# Minibinder mutations against a DUF2267 domain-containing protein

The target is a DUF2267 domain-containing protein from Actinomycetota.

Target sequence: MSSEPVPEHEPSVPLHIDQLLEQRSVAAGVEALARRNAHHLADMDDAEREDARVLWSEMVAEILGSVRDVLGGRVVKDGPGRAVIILSDHPQEPGEVQAEAIFSPQIEEVPGPDGENQVVATFAQVLGMQVADLLPQLAEQMAADVDDEDDGSIGPSV

Starting binder: RLVRPELLGSEEEWKRAKKKKTPDGKLEVIIDPDPGKEDGWYFRFVFPLLEDEDENVDVRTLIMRALGHGYLSFVLFSKEAARRLAR

Predicted structure:
């Protein structure tokens, strides 16, 4: 029905690894279809072959998307919850850490008994959020441990 | 599975968050999880804004929107480094 997307939906920064794995999986599927259809490809001209590869690429991507939806729990709300936290050195600033938190299935918000919205997440997802929330404290503790190792400097007196 | 966890800080932390609109129309949000610590670390988020939003948008709304897409990105950086850059 809708032929134009709404104004730019800027998704959260997608994981490079997920994008790369999807691209490789689509390419592998298209190659499998090309091998299976080698006789038909031999009978085609270059334009027909290109059209076939485009169609196959779209079909494979749609199939993989459906599989990913099942595995990621978007189709089954009661599937096991997951939280993935990726920590990377910041590409530009030494000593800074970039963090990405990925939750599957998606975390929901529902009305609470006191009128404030509540977060509904699985136990693993809540634990993942707690880990992410502790990252600054952990970084601070690691720096303090290094200082103590160097010359026994006492932690802050206050 | 109704849970009421703290989500990357508290309402108090979100209320004191420093917010700045970027030139490309996003919102930088800096949260200090422990304002009494001079040697601590900040969270820095960069959130897209809807067309009718400005820096007054509630931080909880921004975080929940990101979580509703299943993805949240932020940077940890030290308060010491931030003071050095401010000099």
């Amino acid at each position: 029905m809708s032929s134009e997307p709404v104004p730019e939906h800027e998704p959260s920064v997608p994981l490079h690894i997920d994008q790369l794995l999807e691209q490789r999986s689509v390419a592998a599927g298209v190659e499998a279809l090309a091998r299976r259809n080698a006789h038909h490809l031999a009978d085609m001209d270059d334009a027909e072959r290109e059209d076939a590869r485009v169609l196959w690429s779209e079909m494979v991507a749609e199939i993989l998307g459906s599989v990913r939806d099942v595995l990621g729990g978007r189709v089954v709300k009661d599937g096991p919850g997951r939280a993935v936290i990726i920590l990377s050195d910041h590409p530009q600033e030494p000593g800074e850490v970039q963090a990405e938190a990925i939750f599957s299935p998606q975390i929901e918000e529902v009305p609470g008994p006191d009128g404030e919205n509540q977060v509904v997440a699985t136990f693993a997802q809540v634990l993942g959020m707690q880990v992410a929330d502790l990252l600054p404290q952990l970084a601070e503790q690691m720096a303090a441990d290094v200082d103590d190792e160097d010359d026994g400097s006492i932690g802050p007196s206050v | 599975r109704l849970v009421r966890p703290e989500l990357l800080g508290s309402e108090e932390e979100w209320k004191r968050a420093k917010k700045k609109k970027t030139p490309d129309g996003k919102l930088e949000v800096i949260i200090d999880p422990d304002p009494g610590k001079e040697d601590g670390w900040y969270f820095r988020f960069v959130f897209p804004l809807l067309e009718d939003e400005d820096e007054n948008v509630d931080v909880r709304t921004l975080i929940m929107r990101a979580l509703g897409h299943g993805y949240l990105s932020f940077v940890l950086f030290s308060k010491e480094a931030a003071r050095r850059l401010a000099r």

Every structure and outcome here is a computed prediction, with nothing measured in a lab.

## L8->S

Should the L8->S candidate bind worse than the starting design, our first incumbent?

Yes, it is predicted to bind worse. Binder L8, in a loop, rests against target A132 and D133, whereas the serine version cannot be placed reliably. The small polar side chain probably fails to replace leucine's packing.

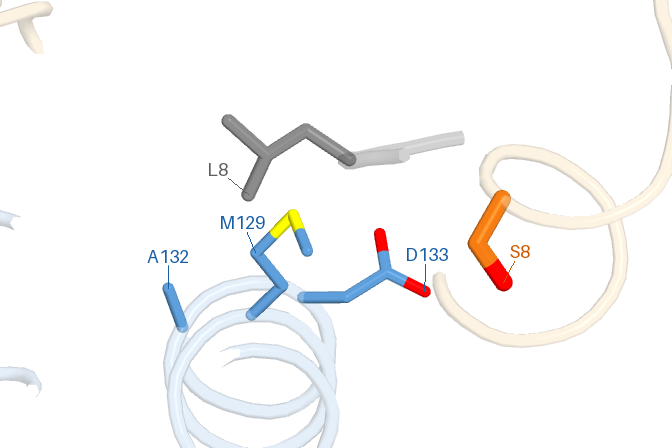
L8->S laid onto the earlier pose, with the old side chain gray, the new one orange, and target M129, A132 and D133 blue. Here and below, any dashes link polar atoms that lie close in one sampled model; some don't hold up in repeat predictions, and the text doesn't count them.

## V57->D

If V57->D were built, would it beat the incumbent?

Probably not; it is expected to fall short. Binder loop residue V57 has no lasting target contact, yet aspartate leaves the binding pose uncertain. The contacts do not explain this loss.

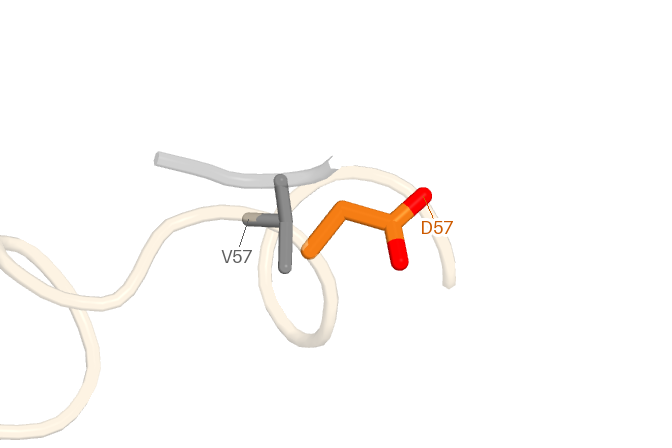
V57->D, with no target residue near enough to draw.

## L72->Y

Does the L72->Y candidate bind more tightly than the incumbent?

No, predicted binding is weaker. L72, in binder strand 5, pairs its backbone with target A101, and no dependable pose emerges with tyrosine. Tyrosine could make the same backbone hydrogen bond, so its bulk or hydroxyl may be the obstacle.

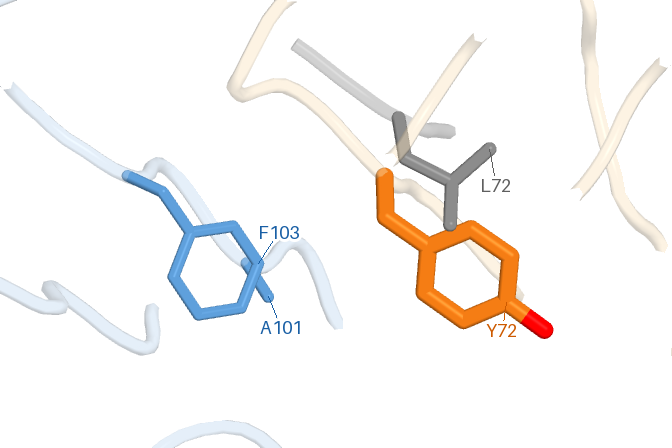
L72->Y beside target A101 and F103.

## G9->F

Is G9->F likely to make the binder stickier?

No, it is modelled as less sticky. The backbone of binder G9 hydrogen-bonds to target D133, while the phenylalanine candidate has no clear placement. This loop may need glycine's flexibility or small size.

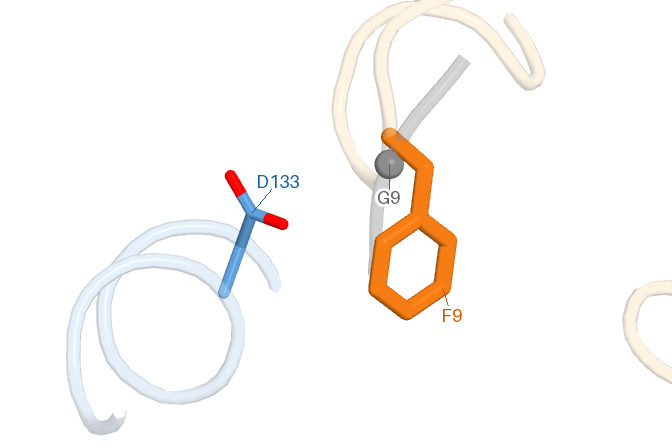
G9->F beside target D133.

## L85->R

Does L85->R give the target a stronger partner?

Yes, a far stronger one by prediction, and it becomes the incumbent. L85, in binder helix 3, makes no consistent target contact, but arginine forms a salt bridge with target E96. Its long, positive side chain appears to suit this acidic spot. A close approach of like charges, binder E13 and target D133, also disappears.

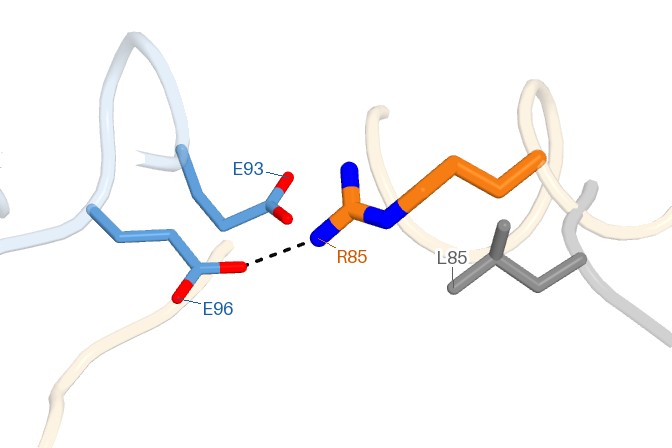
L85->R with target E93 and E96.

## F43->V

Should F43->V bind worse than the incumbent?

Yes, weaker binding is expected. F43, in binder strand 4, lies against D133 and P136 of a target helix. Valine reaches only P136, the pose moves, and binder D34 ends up near the similarly charged target E140. The larger ring probably helps seat the binder.

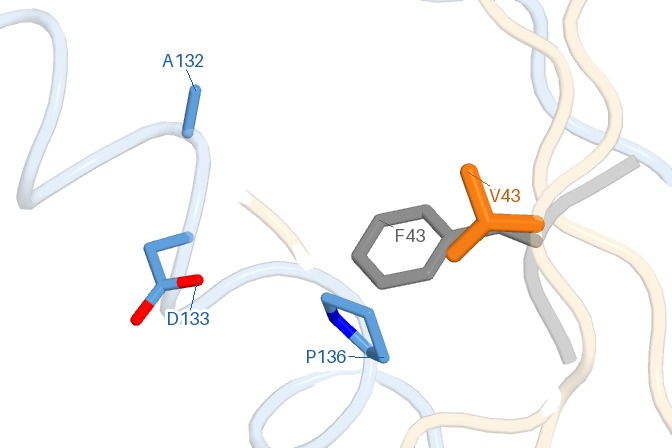
F43->V with target A132, D133 and P136.

## S73->L

Would an S73->L candidate, once built, outdo the incumbent?

Probably not; it is predicted to fall far short. Binder S73, in strand 5, only grazes target A99 and E100. Leucine packs against target Q98 and E100, and binder R60 gains a hydrogen bond to the backbone of target N117. These gains do not explain the drop, though a bulky hydrophobe may suit such polar neighbours poorly.

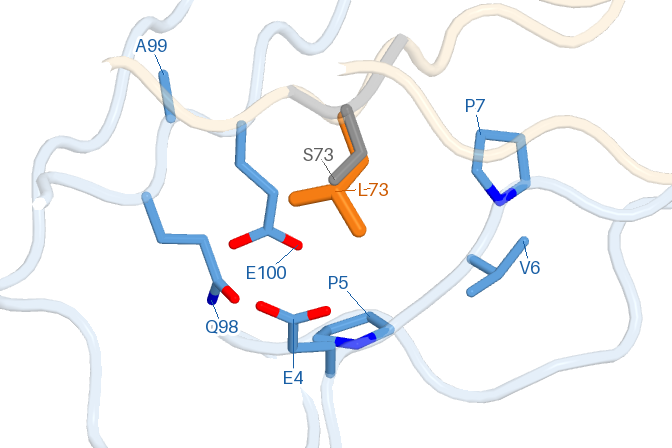
S73->L with target Q98, A99, E100 and the stretch from E4 to P7.

## P33->M

Does the binder hold the target more tightly with P33->M?

No, computed binding is much weaker. Binder P33 sits against target P136, and with methionine the complex cannot be modelled with confidence. Proline's rigid ring may hold this loop in a shape that flexible methionine cannot.

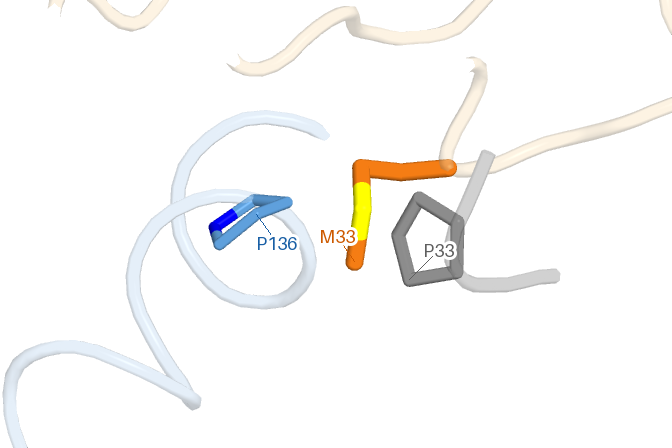
P33->M beside target P136.

## H69->S and V75->T

Are H69->S and V75->T together likely to make the binder stickier?

Yes, the pair is predicted to be stickier and is carried forward. In binder helix 2, H69 brushes target Q106, and serine brushes both Q106 and R74. In strand 5, threonine trades valine's contact with target H90 for one with E96, while binder S73 settles against target E100. Polar side chains may suit these surroundings, but neither mutation can be credited alone.

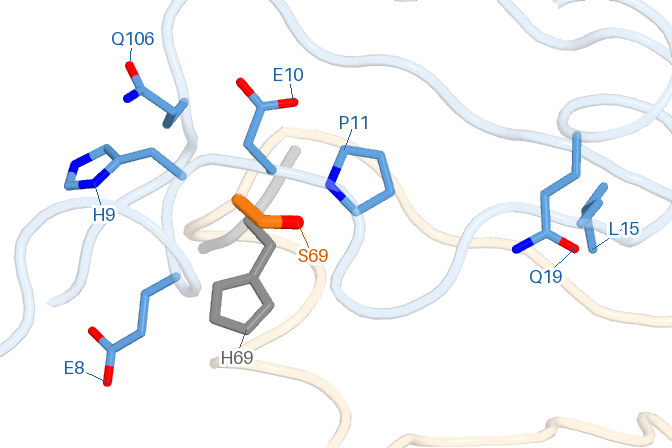
H69->S with nearby target residues, including L15, Q19 and Q106.

## K26->Q and L67->D

Do K26->Q and L67->D offer the target a stronger partner?

No, a far weaker one in the prediction. In binder strand 3, Q26 adds a hydrogen bond to target S12 where lysine had no stable contact. In helix 2, D67 still touches and hydrogen-bonds to target I107 but loses leucine's packing against F103.

The binder shifts, gaining contacts through R4 and L7. However, its R44 and R60 lose salt bridges to target E96 and E109, and its G70 loses backbone pairing with target F103. Placing a charge on a hydrophobic patch is a plausible cause, though the mutations are not tested separately.

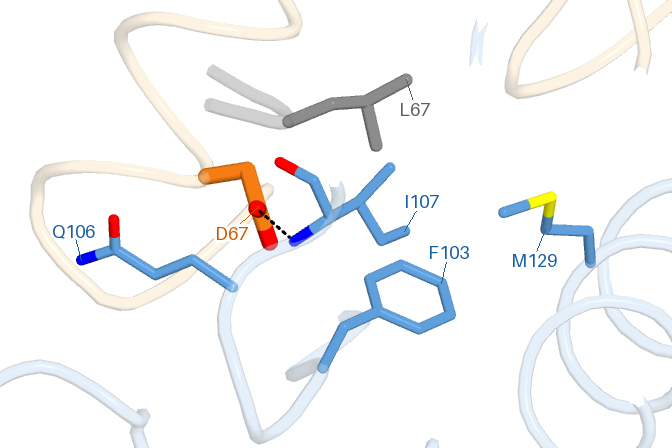
L67->D with target F103, Q106, I107 and M129.

## E6->L

Should the E6->L candidate bind worse than the incumbent?

No, it is expected to bind better, and it takes over. Binder loop residue E6 has no regular partner, whereas leucine packs against target V119, a hydrophobic match that probably helps. Binder L7 moves from target V119 and M129 to Q130, and binder R60 gains packing and a hydrogen bond with target N117.

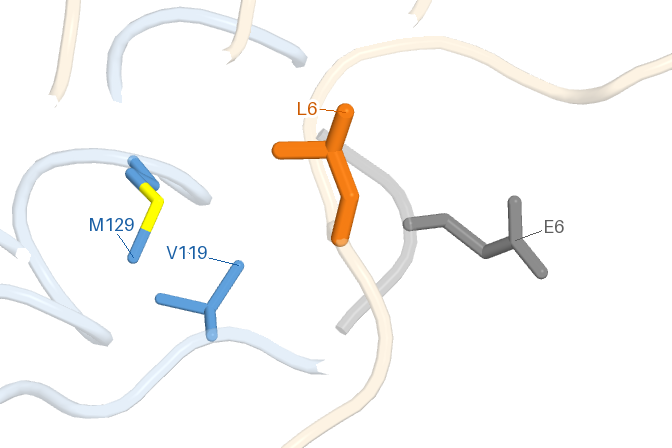
E6->L with target V119 and M129, the old binder laid onto the new pose.

## L2->K and T75->L

If built with L2->K and T75->L, would the binder beat the incumbent?

Probably not; it is modelled as far worse. L2, in binder strand 1, pairs its backbone with target A121 and packs against F123, and lysine keeps neither. Binder L75 retains threonine's contact with target E96 and adds H90.

The pose changes, and despite new hydrogen bonds to target Q98, binder R1, V3 and R4 lose their hold on target V120, Q118 and V119. This suggests that strand 1 peels away, although either mutation could contribute.

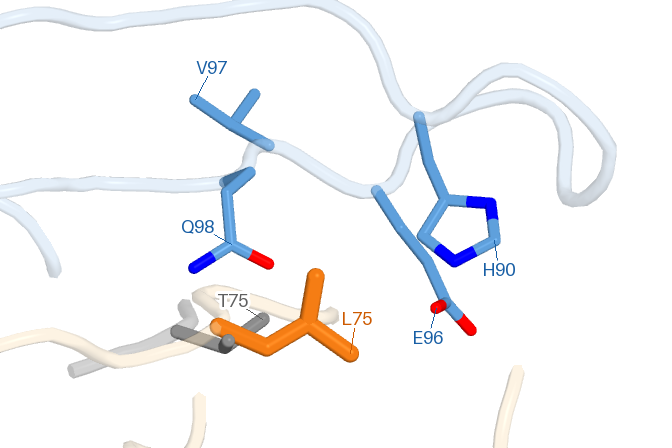
T75->L with target H90, E96, V97 and Q98.

## R4->V and G68->R

Does a candidate with R4->V and G68->R bind more tightly?

Yes, predicted binding is tighter, making this the incumbent. Binder position 4, in strand 1, keeps its backbone pairing with target V119. In helix 2, binder R68 preserves glycine's backbone hydrogen bond to target Q106 and adds packing against E109, while binder L67 loses target I107. Arginine may suit the acidic neighbour, but its contribution is not isolated.

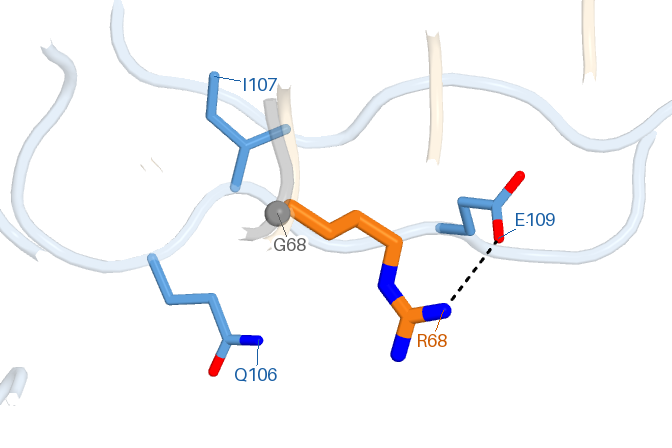
G68->R with target Q106, I107 and E109.

## S69->P and Y71->F

Is the binder likely to be stickier with S69->P and Y71->F?

No, it is expected to be less sticky. Binder P69 meets target R74 where serine had no firm contact. In strand 5, F71 loses tyrosine's hydrogen bond and packing with target E100, keeps I102, and adds target R68 and G72. Binder L67 and R68 lose target M129 and E109, respectively. Proline may disturb helix 2, or the missing hydroxyl may matter.

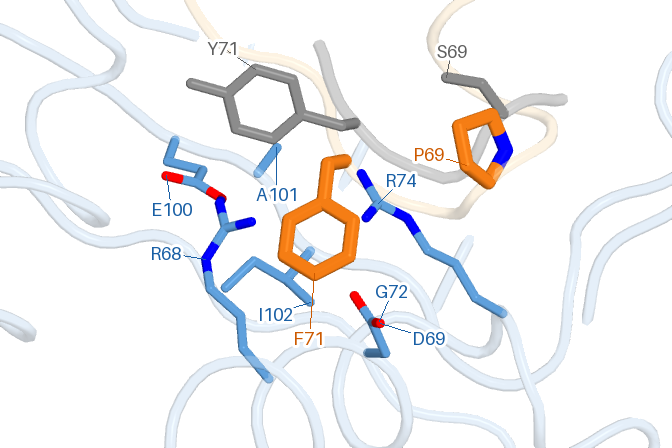
Y71->F and S69->P with target residues including R68, G72, R74, E100 and I102.

## Y71->T and F77->R

Do Y71->T and F77->R make a stronger partner for the target?

No, a roughly equivalent one by prediction, so the incumbent stays. Binder T71 gives up tyrosine's contacts with target E100 and only skims Q19, A101 and I102. Further along strand 5, R77 keeps phenylalanine's packing against target E96 and adds a salt bridge, while binder R44 loses its own bridge there. Gains and losses may cancel, or tyrosine may be dispensable.

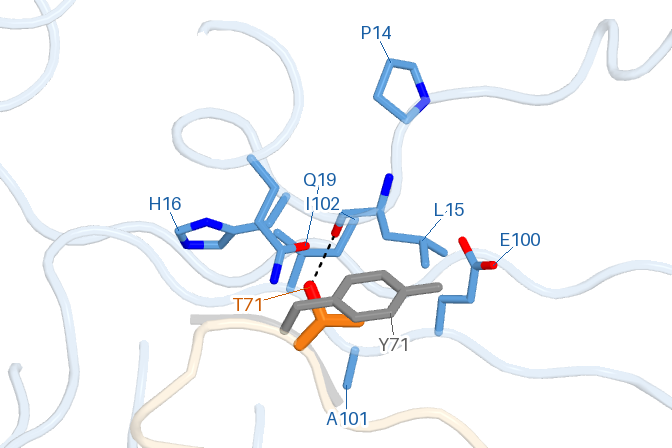
Y71->T with target residues including Q19, E100, A101 and I102.

## D39->E

Should D39->E bind worse than the incumbent?

No, computed binding is about the same, and the mutation is not kept. Binder loop residue D39 lies near the like charge of target E140. Glutamate makes only glancing contact, but binder D34 now approaches E140, so the repulsion may simply move.

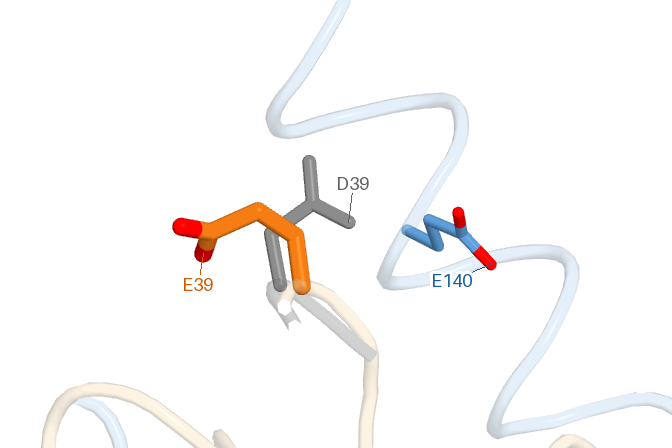
D39->E beside target E140.

## V4->G

Assuming V4->G were built, would it beat the incumbent?

Probably not; they are predicted to be about even, and valine stays. Glycine maintains the backbone hydrogen bond to target V119, as arginine and valine do. This binder position seems to work mainly through its backbone.

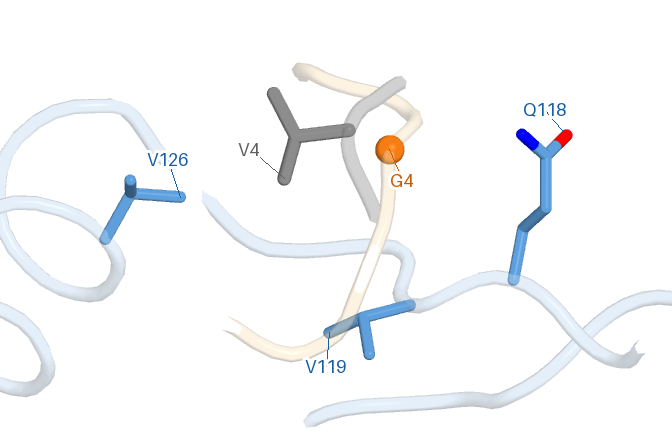
V4->G with target Q118, V119 and V126.

## What does this target want from a binder?

The best design carries R4->V, E6->L, G68->R, H69->S, V75->T and L85->R. It has a confidently modelled interface and is predicted to bind far better than the start.

Final binder: RLVVPLLLGSEEEWKRAKKKKTPDGKLEVIIDPDPGKEDGWYFRFVFPLLEDEDENVDVRTLIMRALRSGYLSFTLFSKEAARRRAR

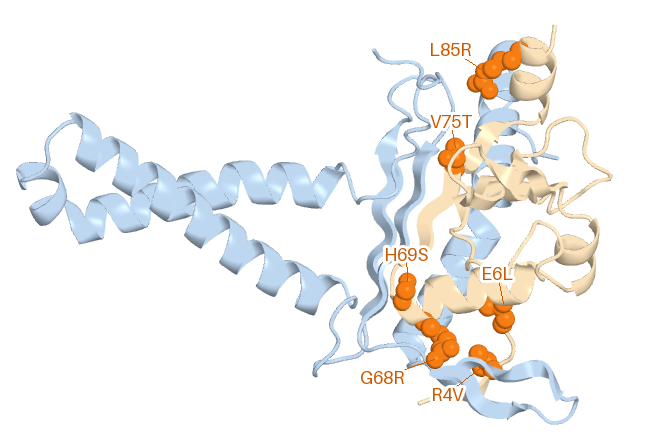
The final complex, with the target pale blue, the binder pale orange and side chains that differ from the start as orange spheres.

The predictions favor backbone pairing along two target strands: binder L2 and V4 with target A121 and V119, and binder G70, L72, F74 and L76 with target F103, A101, A99 and V97. Around these they favor nonpolar packing, with leucine at binder position 6 and probably at 2 and 67. Binder L8, P33, W41 and F43 cover the target helix from A132 to E140.

Acidic target patches appear to suit positive side chains. The clearest case is binder R85 at target E93 and E96, with binder K37, R44, R60 and R68 also meeting glutamates.

The predictions argue against bulk at binder G9 and S73, tyrosine at 72, aspartate at 57, methionine in place of P33, and smaller side chains at L8 or F43. Charges at 2 and 67 and proline at 69 also look risky, though that evidence comes only from paired mutations.